Client: The target is a phage protein from Bacillota, possibly a single domain of it: MLKQKTVKINGKEFTIQRIPFKSYMDMIDRHSNKYGILMKSPYIEELFKHCVINPKIKMSDFDDDFETAGKLVNEIESFLQTKVNPSSSEKESKE

The starting minibinder is: DDDDDRFFYRWLRRKIRRFRRLAREDEGGELADQFRDSYEFYLRRYRRFRRNFGDELEDEEEED

Computed backbone of the complex, before any changes:
């Protein structure tokens, strides 16, 4: 079961969920153009779709609030990039 | 089991090296700003991952 947490950004609460690193890397590569440059709009849409459990959102919900959208992406990406190194915390998750 | 963090770490470093090189090689070209933005995108993720993974993980961050 994938880990979840709730974050509060500018008075709004979002429940976000981790995905495996492989899924994250595939998502970025899937939305990269022929030069390898990430096409950020489709990437963020997929990121919100897979990693934001509640509320259900899309990029257009933030047309007048790009700050909240940017902070939400940062929170998701930070959550995806933690707790994969057990030597750092010495603790193993149970099976 | 799979060394998922090792694969992600290597993937980030490959992206950083590639876009740093592309931005330098395309200096003054149409895509230079986009390559530089891509470099910074992956560099920020790499720094965040390294901080969370262990600060002593790697000291090589700009070698090409």
């Amino acid at each position: 079961m994938l880990k979840q947490k709730t974050v509060k950004i500018n008075g709004k609460e979002f429940t976000i969920q981790r995905i495996p690193f492989k899924s994250y890397m595939d998502m970025i590569d899937r939305h990269s153009n022929k030069y390898g440059i990430l096409m950020k709009s489709p990437y963020i849409e997929e990121l919100f779709k897979h990693c934001v459990i509640n509320p259900k959102i899309k990029m257009s919900d933030f047309d007048d609030d790009f700050e909240t959208a940017g902070k939400l992406v940062n929170e998701i990406e930070s959550f995806l990039q933690t707790k994969v190194n057990p030597s750092s915390s010495e603790k193993e998750s149970k099976e | 089991d799979d060394d998922d963090d090792r694969f992600f770490y290597r993937w980030l470093r490959r992206k950083i090296r590639r876009f740093r090189r592309l931005a330098r090689e395309d200096e003054g070209g149409e895509l230079a700003d986009q390559f530089r933005d891509s470099y910074e995108f992956y560099l920020r993720r790499y720094r965040r991952f390294r901080r969370n993974f262990g600060d002593e993980l790697e000291d090589e961050e700009e070698e090409d």

Consultant: Every structure and every change in binding here comes from computer predictions of the interface, not from measurement.

Client: The first design makes the binder swaps Phe8Tyr and Phe53Tyr. Phe8, in the first helix, rests against target Phe21, Tyr24, Met25 and Gln81, while Phe53, in the second, has no steady contact. What happens?

Consultant: It is predicted to bind better and becomes the incumbent. Tyr8 keeps those neighbors and adds a hydrogen bond to Gln81, while Tyr53 reaches target Phe21 and Lys83. Either the new bond or the added packing could be responsible.

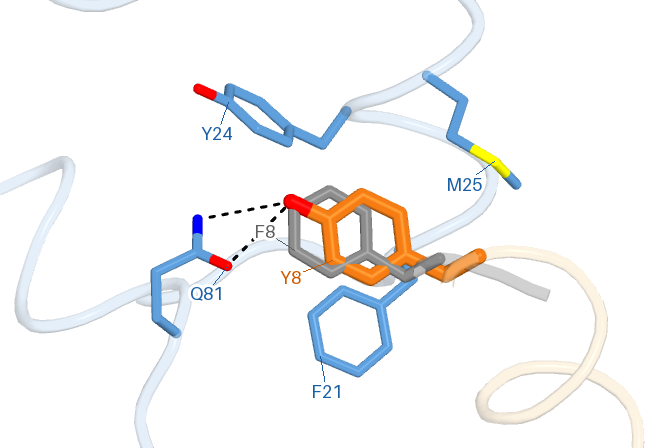
Phe8Tyr beside target Phe21, Tyr24, Met25 and Gln81, with the old side chain gray, the new one orange and the target's residues blue. Each close-up shows one of several predicted models, with close polar atoms joined by dashes; the text counts only contacts that most of the models share.

Client: What about Arg45Leu, in the second helix? The arginine hydrogen-bonds to target Tyr24, touches Gln81 and forms a salt bridge with Glu77.

Consultant: This ranks better and is carried forward. Leu45 gives up the polar bonds and lies against Tyr24 and Gln81. Nonpolar contact with the tyrosine ring probably counts for more than the lost salt bridge.

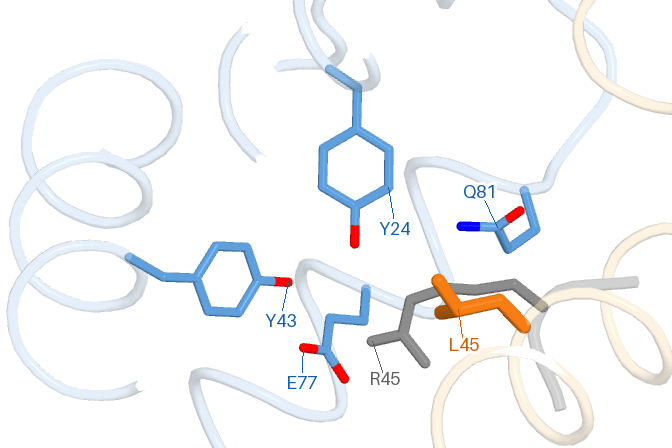
Arg45Leu with target Tyr24, Tyr43, Glu77 and Gln81.

Client: Next come Asp3Asn, Asp5Pro and Phe19Met. Asp3, in the binder's opening loop, has no steady contact. In the first helix, Asp5 grazes target Phe21 and Phe19 meets target Gly36.

Consultant: The predicted binding is better, so all three join the incumbent. Asn3 touches target Pro20 and Val84 and hydrogen-bonds to the Phe21 backbone, while binder Asp2 now pairs backbone to backbone with target Phe21 and Lys22. Pro5 and Met19 keep the old contacts. The gain plausibly comes from the loop settling onto the target, though no single swap can be credited.

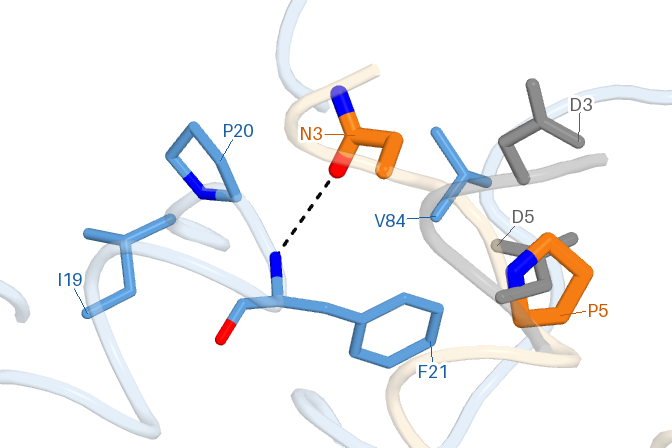
Asp3Asn and Asp5Pro near target Ile19, Pro20, Phe21 and Val84, with the old binder overlaid on the new pose.

Client: How do Tyr8Phe and Trp11Tyr fare together? Tyr8 has its bond to target Gln81. Trp11, in the same helix, covers target Met25, Ile28 and Asp29 and hydrogen-bonds to the aspartate.

Consultant: The design ranks worse, and the incumbent stays. Phe8 cannot make the Gln81 bond. Tyr11 still bonds to Asp29 and adds a bond to the Met25 backbone, but no longer reaches Ile28. Either loss might be the cause.

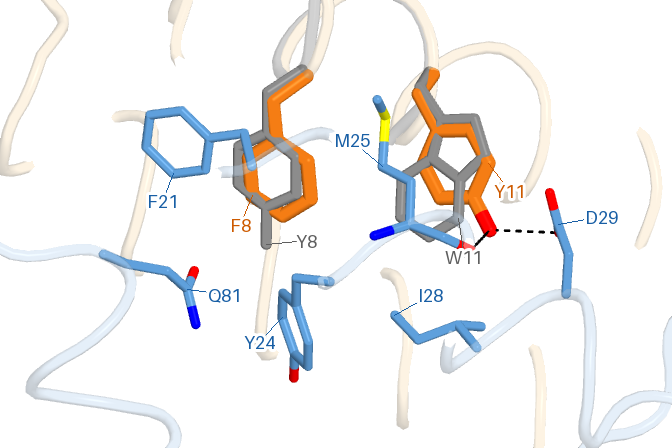
Tyr8Phe and Trp11Tyr with target Phe21, Tyr24, Met25, Ile28, Asp29 and Gln81.

Client: And Tyr8Phe with Met19Phe and Tyr53Phe? Tyr8 bonds to target Gln81 and Met19 meets Gly36. Tyr53 lies against target Phe21, Thr82 and Lys83 and hydrogen-bonds to the Val84 backbone.

Consultant: That combination is predicted to bind worse. The rings at 8 and 53 stay in contact, and Phe19 adds target Ile37, but the bonds to Gln81 and Val84 go with the hydroxyls. The extra packing apparently fails to make up for them.

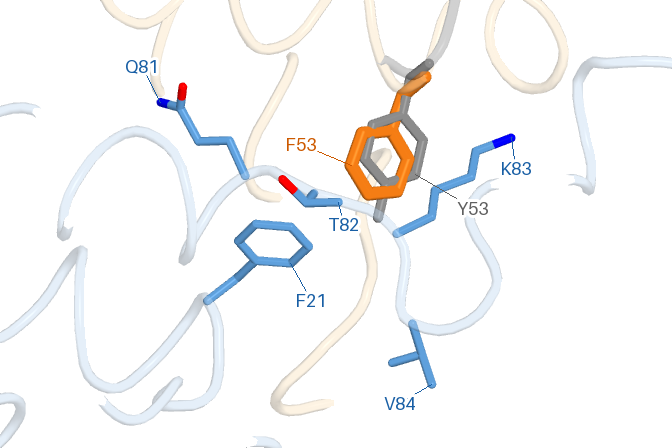
Tyr53Phe with target Phe21, Gln81, Thr82, Lys83 and Val84.

Client: Consider Phe41Ala, Tyr42Phe and Glu56Leu. In the second helix, Phe41 contacts target Ile28, Leu38 and Tyr43, and Tyr42 contacts Ile28. Glu56, in the binder's tail, forms a salt bridge with target Lys83.

Consultant: It ranks about the same, so the incumbent holds. Ala41 and Leu56 have no steady contacts, while Phe42 keeps Ile28 and picks up target Leu38. That ring may partly cover for the missing one at 41.

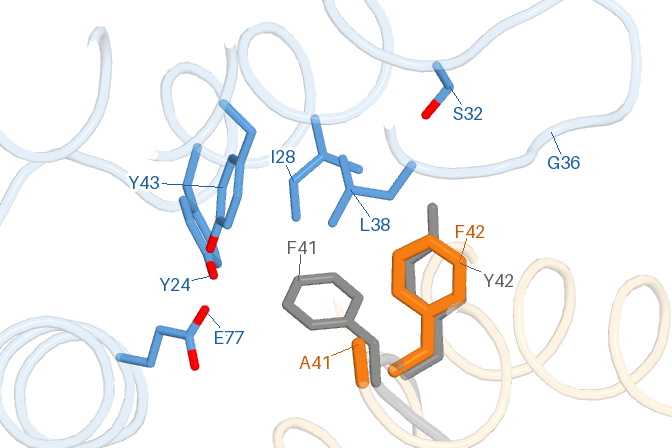
Phe41Ala and Tyr42Phe with target Tyr24, Ile28, Leu38, Tyr43 and Glu77.

Client: What do Pro5Glu and Tyr53Gln do? Pro5 only brushes target Phe21, and Tyr53 spans target Phe21, Thr82, Lys83 and Val84.

Consultant: They leave the design ranking worse. Glu5 makes fuller contact with Phe21, but Gln53 retains only Lys83, and binder Asp2 loses its backbone pairing. Removing the ring may cost packing, and removing the rigid proline may loosen the opening loop.

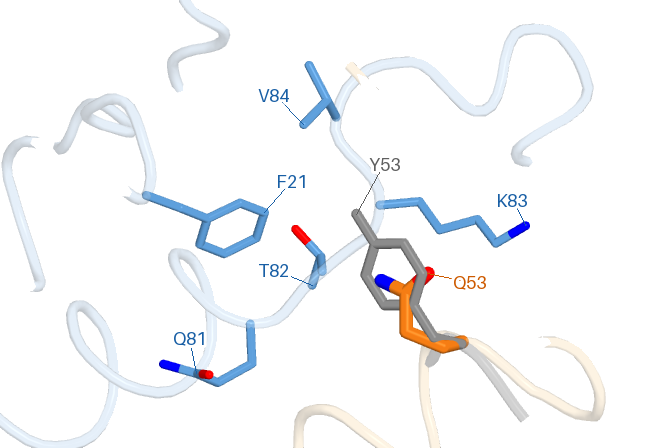
Tyr53Gln with target Phe21, Gln81, Thr82, Lys83 and Val84.

Client: Now take Gln34Tyr, Ser38Tyr and Asn52Gln, all in the second helix. Gln34 touches target Ile37, and Ser38 hydrogen-bonds to the backbone of target Leu38. Asn52 bonds to the target's Gln81 backbone and touches Thr82.

Consultant: This design is predicted to bind far worse. It has no reliable placement on the target, so there are no new contacts to read. A tyrosine may be too bulky where serine approaches the target backbone, but the other swaps could also be at fault.

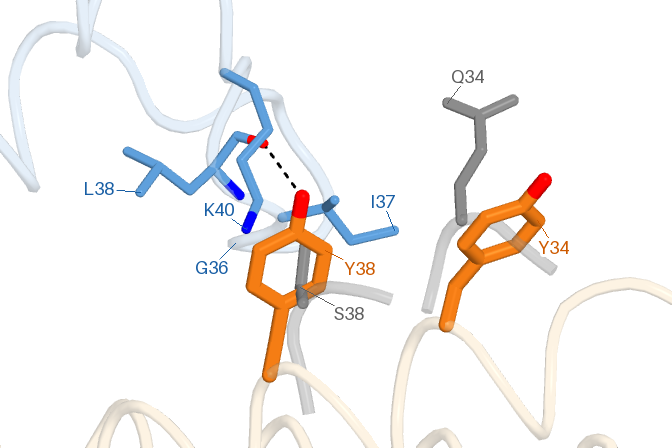
Ser38Tyr and Gln34Tyr near target Gly36, Ile37, Leu38 and Lys40.

Client: How about Asp2Thr and Asn3Trp? Asp2 pairs with the backbone of target Phe21 and Lys22. Asn3 touches target Pro20 and Val84 and bonds to the Phe21 backbone.

Consultant: The ranking is essentially unchanged, and neither swap is kept. Thr2 preserves the pairing, which needs only main-chain atoms. Trp3 loses the Phe21 bond but spreads across target Leu2, Arg18, Ile19, Pro20 and Val84, perhaps an even trade.

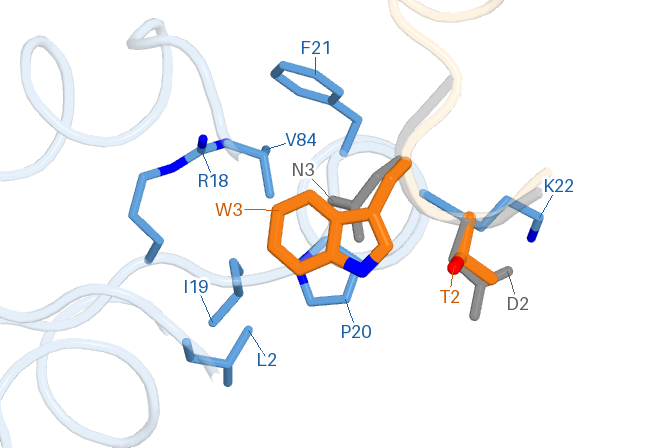
Asn3Trp and Asp2Thr with target Leu2, Arg18, Ile19, Pro20, Phe21, Lys22 and Val84.

Client: What of Glu56Ile alone, at the tail's salt bridge with target Lys83?

Consultant: It is predicted to bind about as well as the incumbent, which stays. Ile56 just skims Lys83, and binder Tyr53 loses its bond to target Val84. Neither interaction seems essential, and the salt bridge may be too exposed to water to contribute much.

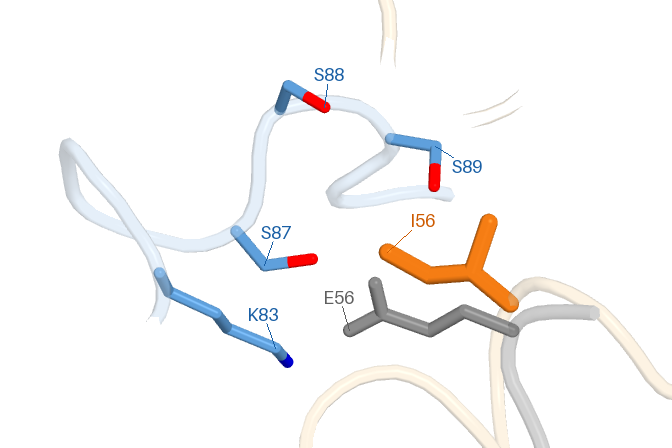
Glu56Ile with target Lys83, Ser87, Ser88 and Ser89.

Client: Suppose Asn3Asp is paired with Tyr8Phe. Asn3 contacts target Pro20, Phe21 and Val84, and Tyr8 bonds to target Gln81.

Consultant: The pair ranks worse. Asp3 keeps Pro20 and the Phe21 backbone bond but loses Val84. Phe8 again lacks the Gln81 bond, and binder Arg48 loses its bond to target Ser78. Tyr8Phe is common to several weaker designs, which makes it the likelier cause.

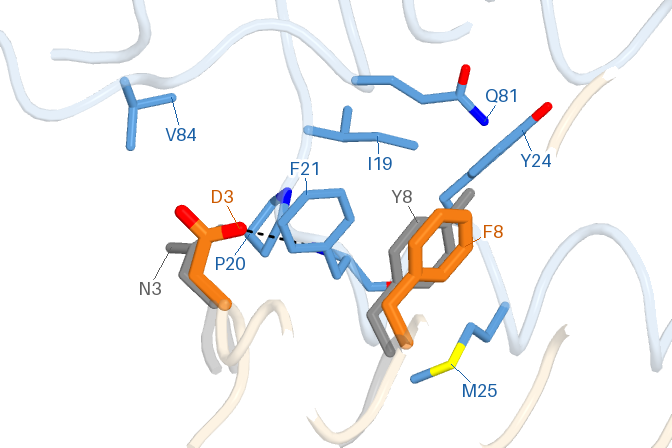
Tyr8Phe and Asn3Asp with target Ile19, Pro20, Phe21, Tyr24, Met25, Gln81 and Val84.

Client: And Trp11Tyr by itself, where the tryptophan covers target Met25, Ile28 and Asp29?

Consultant: It ranks level with the incumbent and is not adopted. Tyr11 loses Ile28 but still touches Met25 and hydrogen-bonds to Asp29. An aromatic ring carrying a hydrogen-bond donor appears to be enough here.

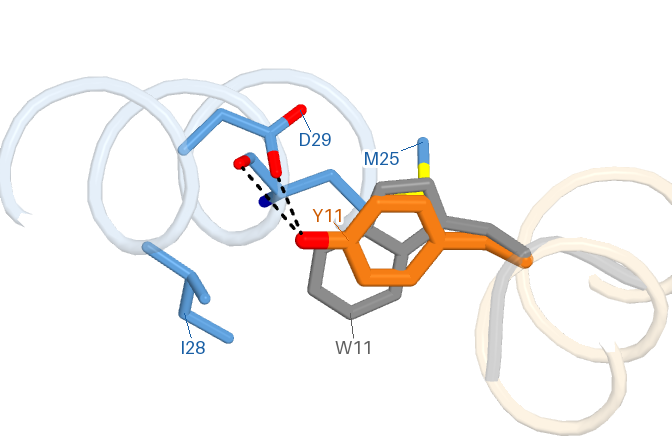
Trp11Tyr with target Met25, Ile28 and Asp29.

Client: What about Tyr8Phe by itself? The tyrosine sits among target Phe21, Tyr24 and Met25 and bonds to Gln81.

Consultant: Predicted binding is worse. Phe8 keeps the nonpolar neighbors but loses Gln81, and binder Asn3 and Tyr53 both let go of target Val84. This isolates the hydroxyl, which probably helps hold the binder in position. The swap could also account for the earlier drop alongside Trp11Tyr.

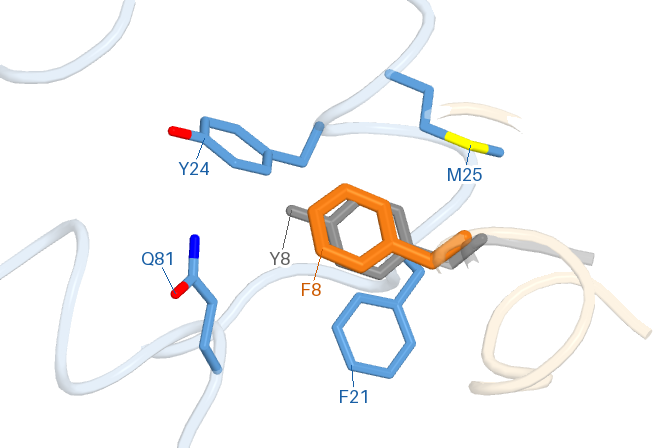
Tyr8Phe with target Phe21, Tyr24, Met25 and Gln81.

Client: Then there are Phe35Gly and Asp37Pro, in the second helix. Binder Phe35 leans on target Tyr35 and Ile37, while binder Asp37 has no steady contact.

Consultant: The design ranks much the same, leaving the incumbent in place. Gly35 hardly reaches the target, and Pro37 stays clear. Binder Leu22 takes up contact with target Ile37 as binder Gln34 loses it, which may compensate. Both new residues tend to destabilize helices, and the contacts don't explain why that goes unpenalized.

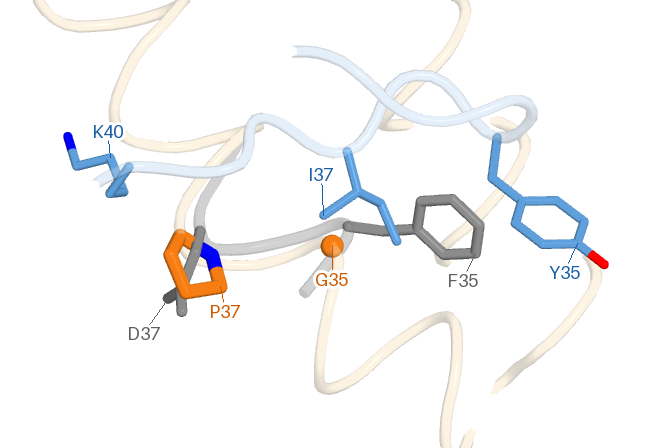
Phe35Gly and Asp37Pro near target Tyr35, Ile37 and Lys40.

Client: How do Pro5Leu and Ser38Val fare? Pro5 grazes target Phe21, and Ser38 bonds to the backbone of target Leu38.

Consultant: They rank far worse, and the model finds no trustworthy arrangement of the complex. Branched valine has no hydroxyl and may crowd the target backbone. Both designs that replace Ser38 fall sharply, which suggests a small polar residue suits that spot, but neither changes it alone.

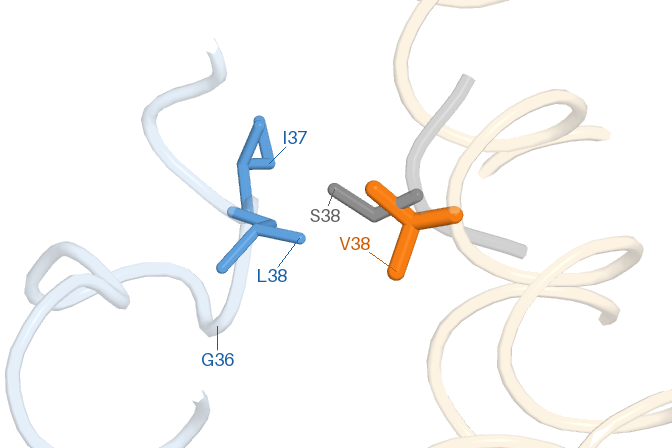
Ser38Val near target Gly36, Ile37 and Leu38.

Client: What happens with Leu22Tyr, Leu45Lys and Asn52Ser? Leu22, in the first helix, brushes target Tyr35. Leu45 rests against target Tyr24 and Gln81, and Asn52 contacts target Gln81 and Thr82.

Consultant: This is predicted to bind about equally well, so the incumbent remains. Tyr22 still only brushes Tyr35, and Ser52 bonds to the target's Lys83 backbone instead. Lys45 keeps leucine's contacts, probably through its hydrocarbon stretch, while bonding to Tyr24 and forming a salt bridge with target Glu77. Binder Ser38 loses its backbone bond, so that bond alone seems unlikely to explain the sharp falls.

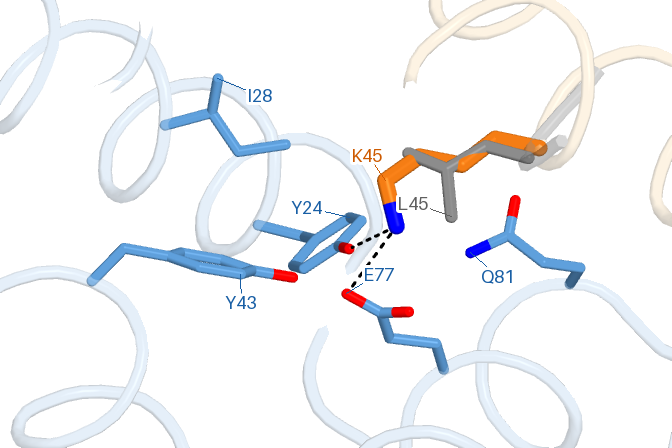
Leu45Lys with target Tyr24, Ile28, Tyr43, Glu77 and Gln81.

Client: Which design comes out best overall?

Consultant: The one carrying Asp3Asn, Asp5Pro, Phe8Tyr, Phe19Met, Arg45Leu and Phe53Tyr. It ranks far better than the start and has a confidently predicted interface: DDNDPRFYYRWLRRKIRRMRRLAREDEGGELADQFRDSYEFYLRLYRRFRRNYGDELEDEEEED

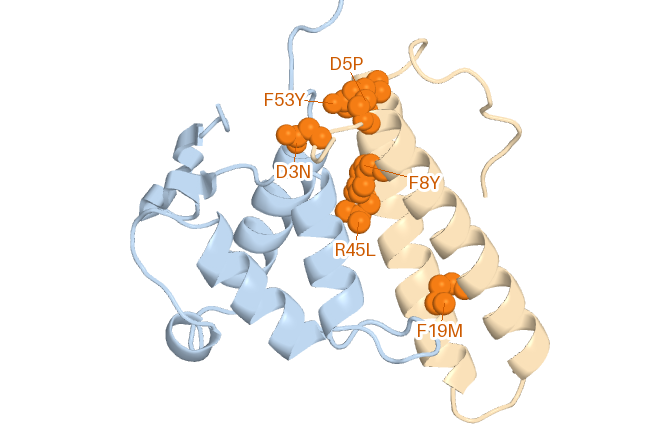
The whole final complex, with the target pale blue, the binder pale orange and the side chains that differ from the start as orange spheres.

Client: So what does this target want from a binder?

Consultant: The predictions favor nonpolar cover over target Phe21, Tyr24, Met25 and Ile28, with well-placed hydrogen bonds around it. The clearest preference is tyrosine at binder position 8, filling that patch and bonding to target Gln81. Position 11 takes tryptophan or tyrosine, reaching target Asp29. At 45, leucine beats arginine against target Tyr24, and lysine looks tolerable.

On evidence from combined swaps, the predictions also favor an aromatic ring at binder position 53, a small polar residue at 38, and an opening loop paired with the backbone of target Phe21 and Lys22, perhaps steadied by Pro5. The binder's rings at 35 and 41 and its salt bridge at 56 seem more dispensable. Avoid removing the Tyr8 hydroxyl, and be wary of losing the ring at 53 or putting bulky or branched side chains at 38.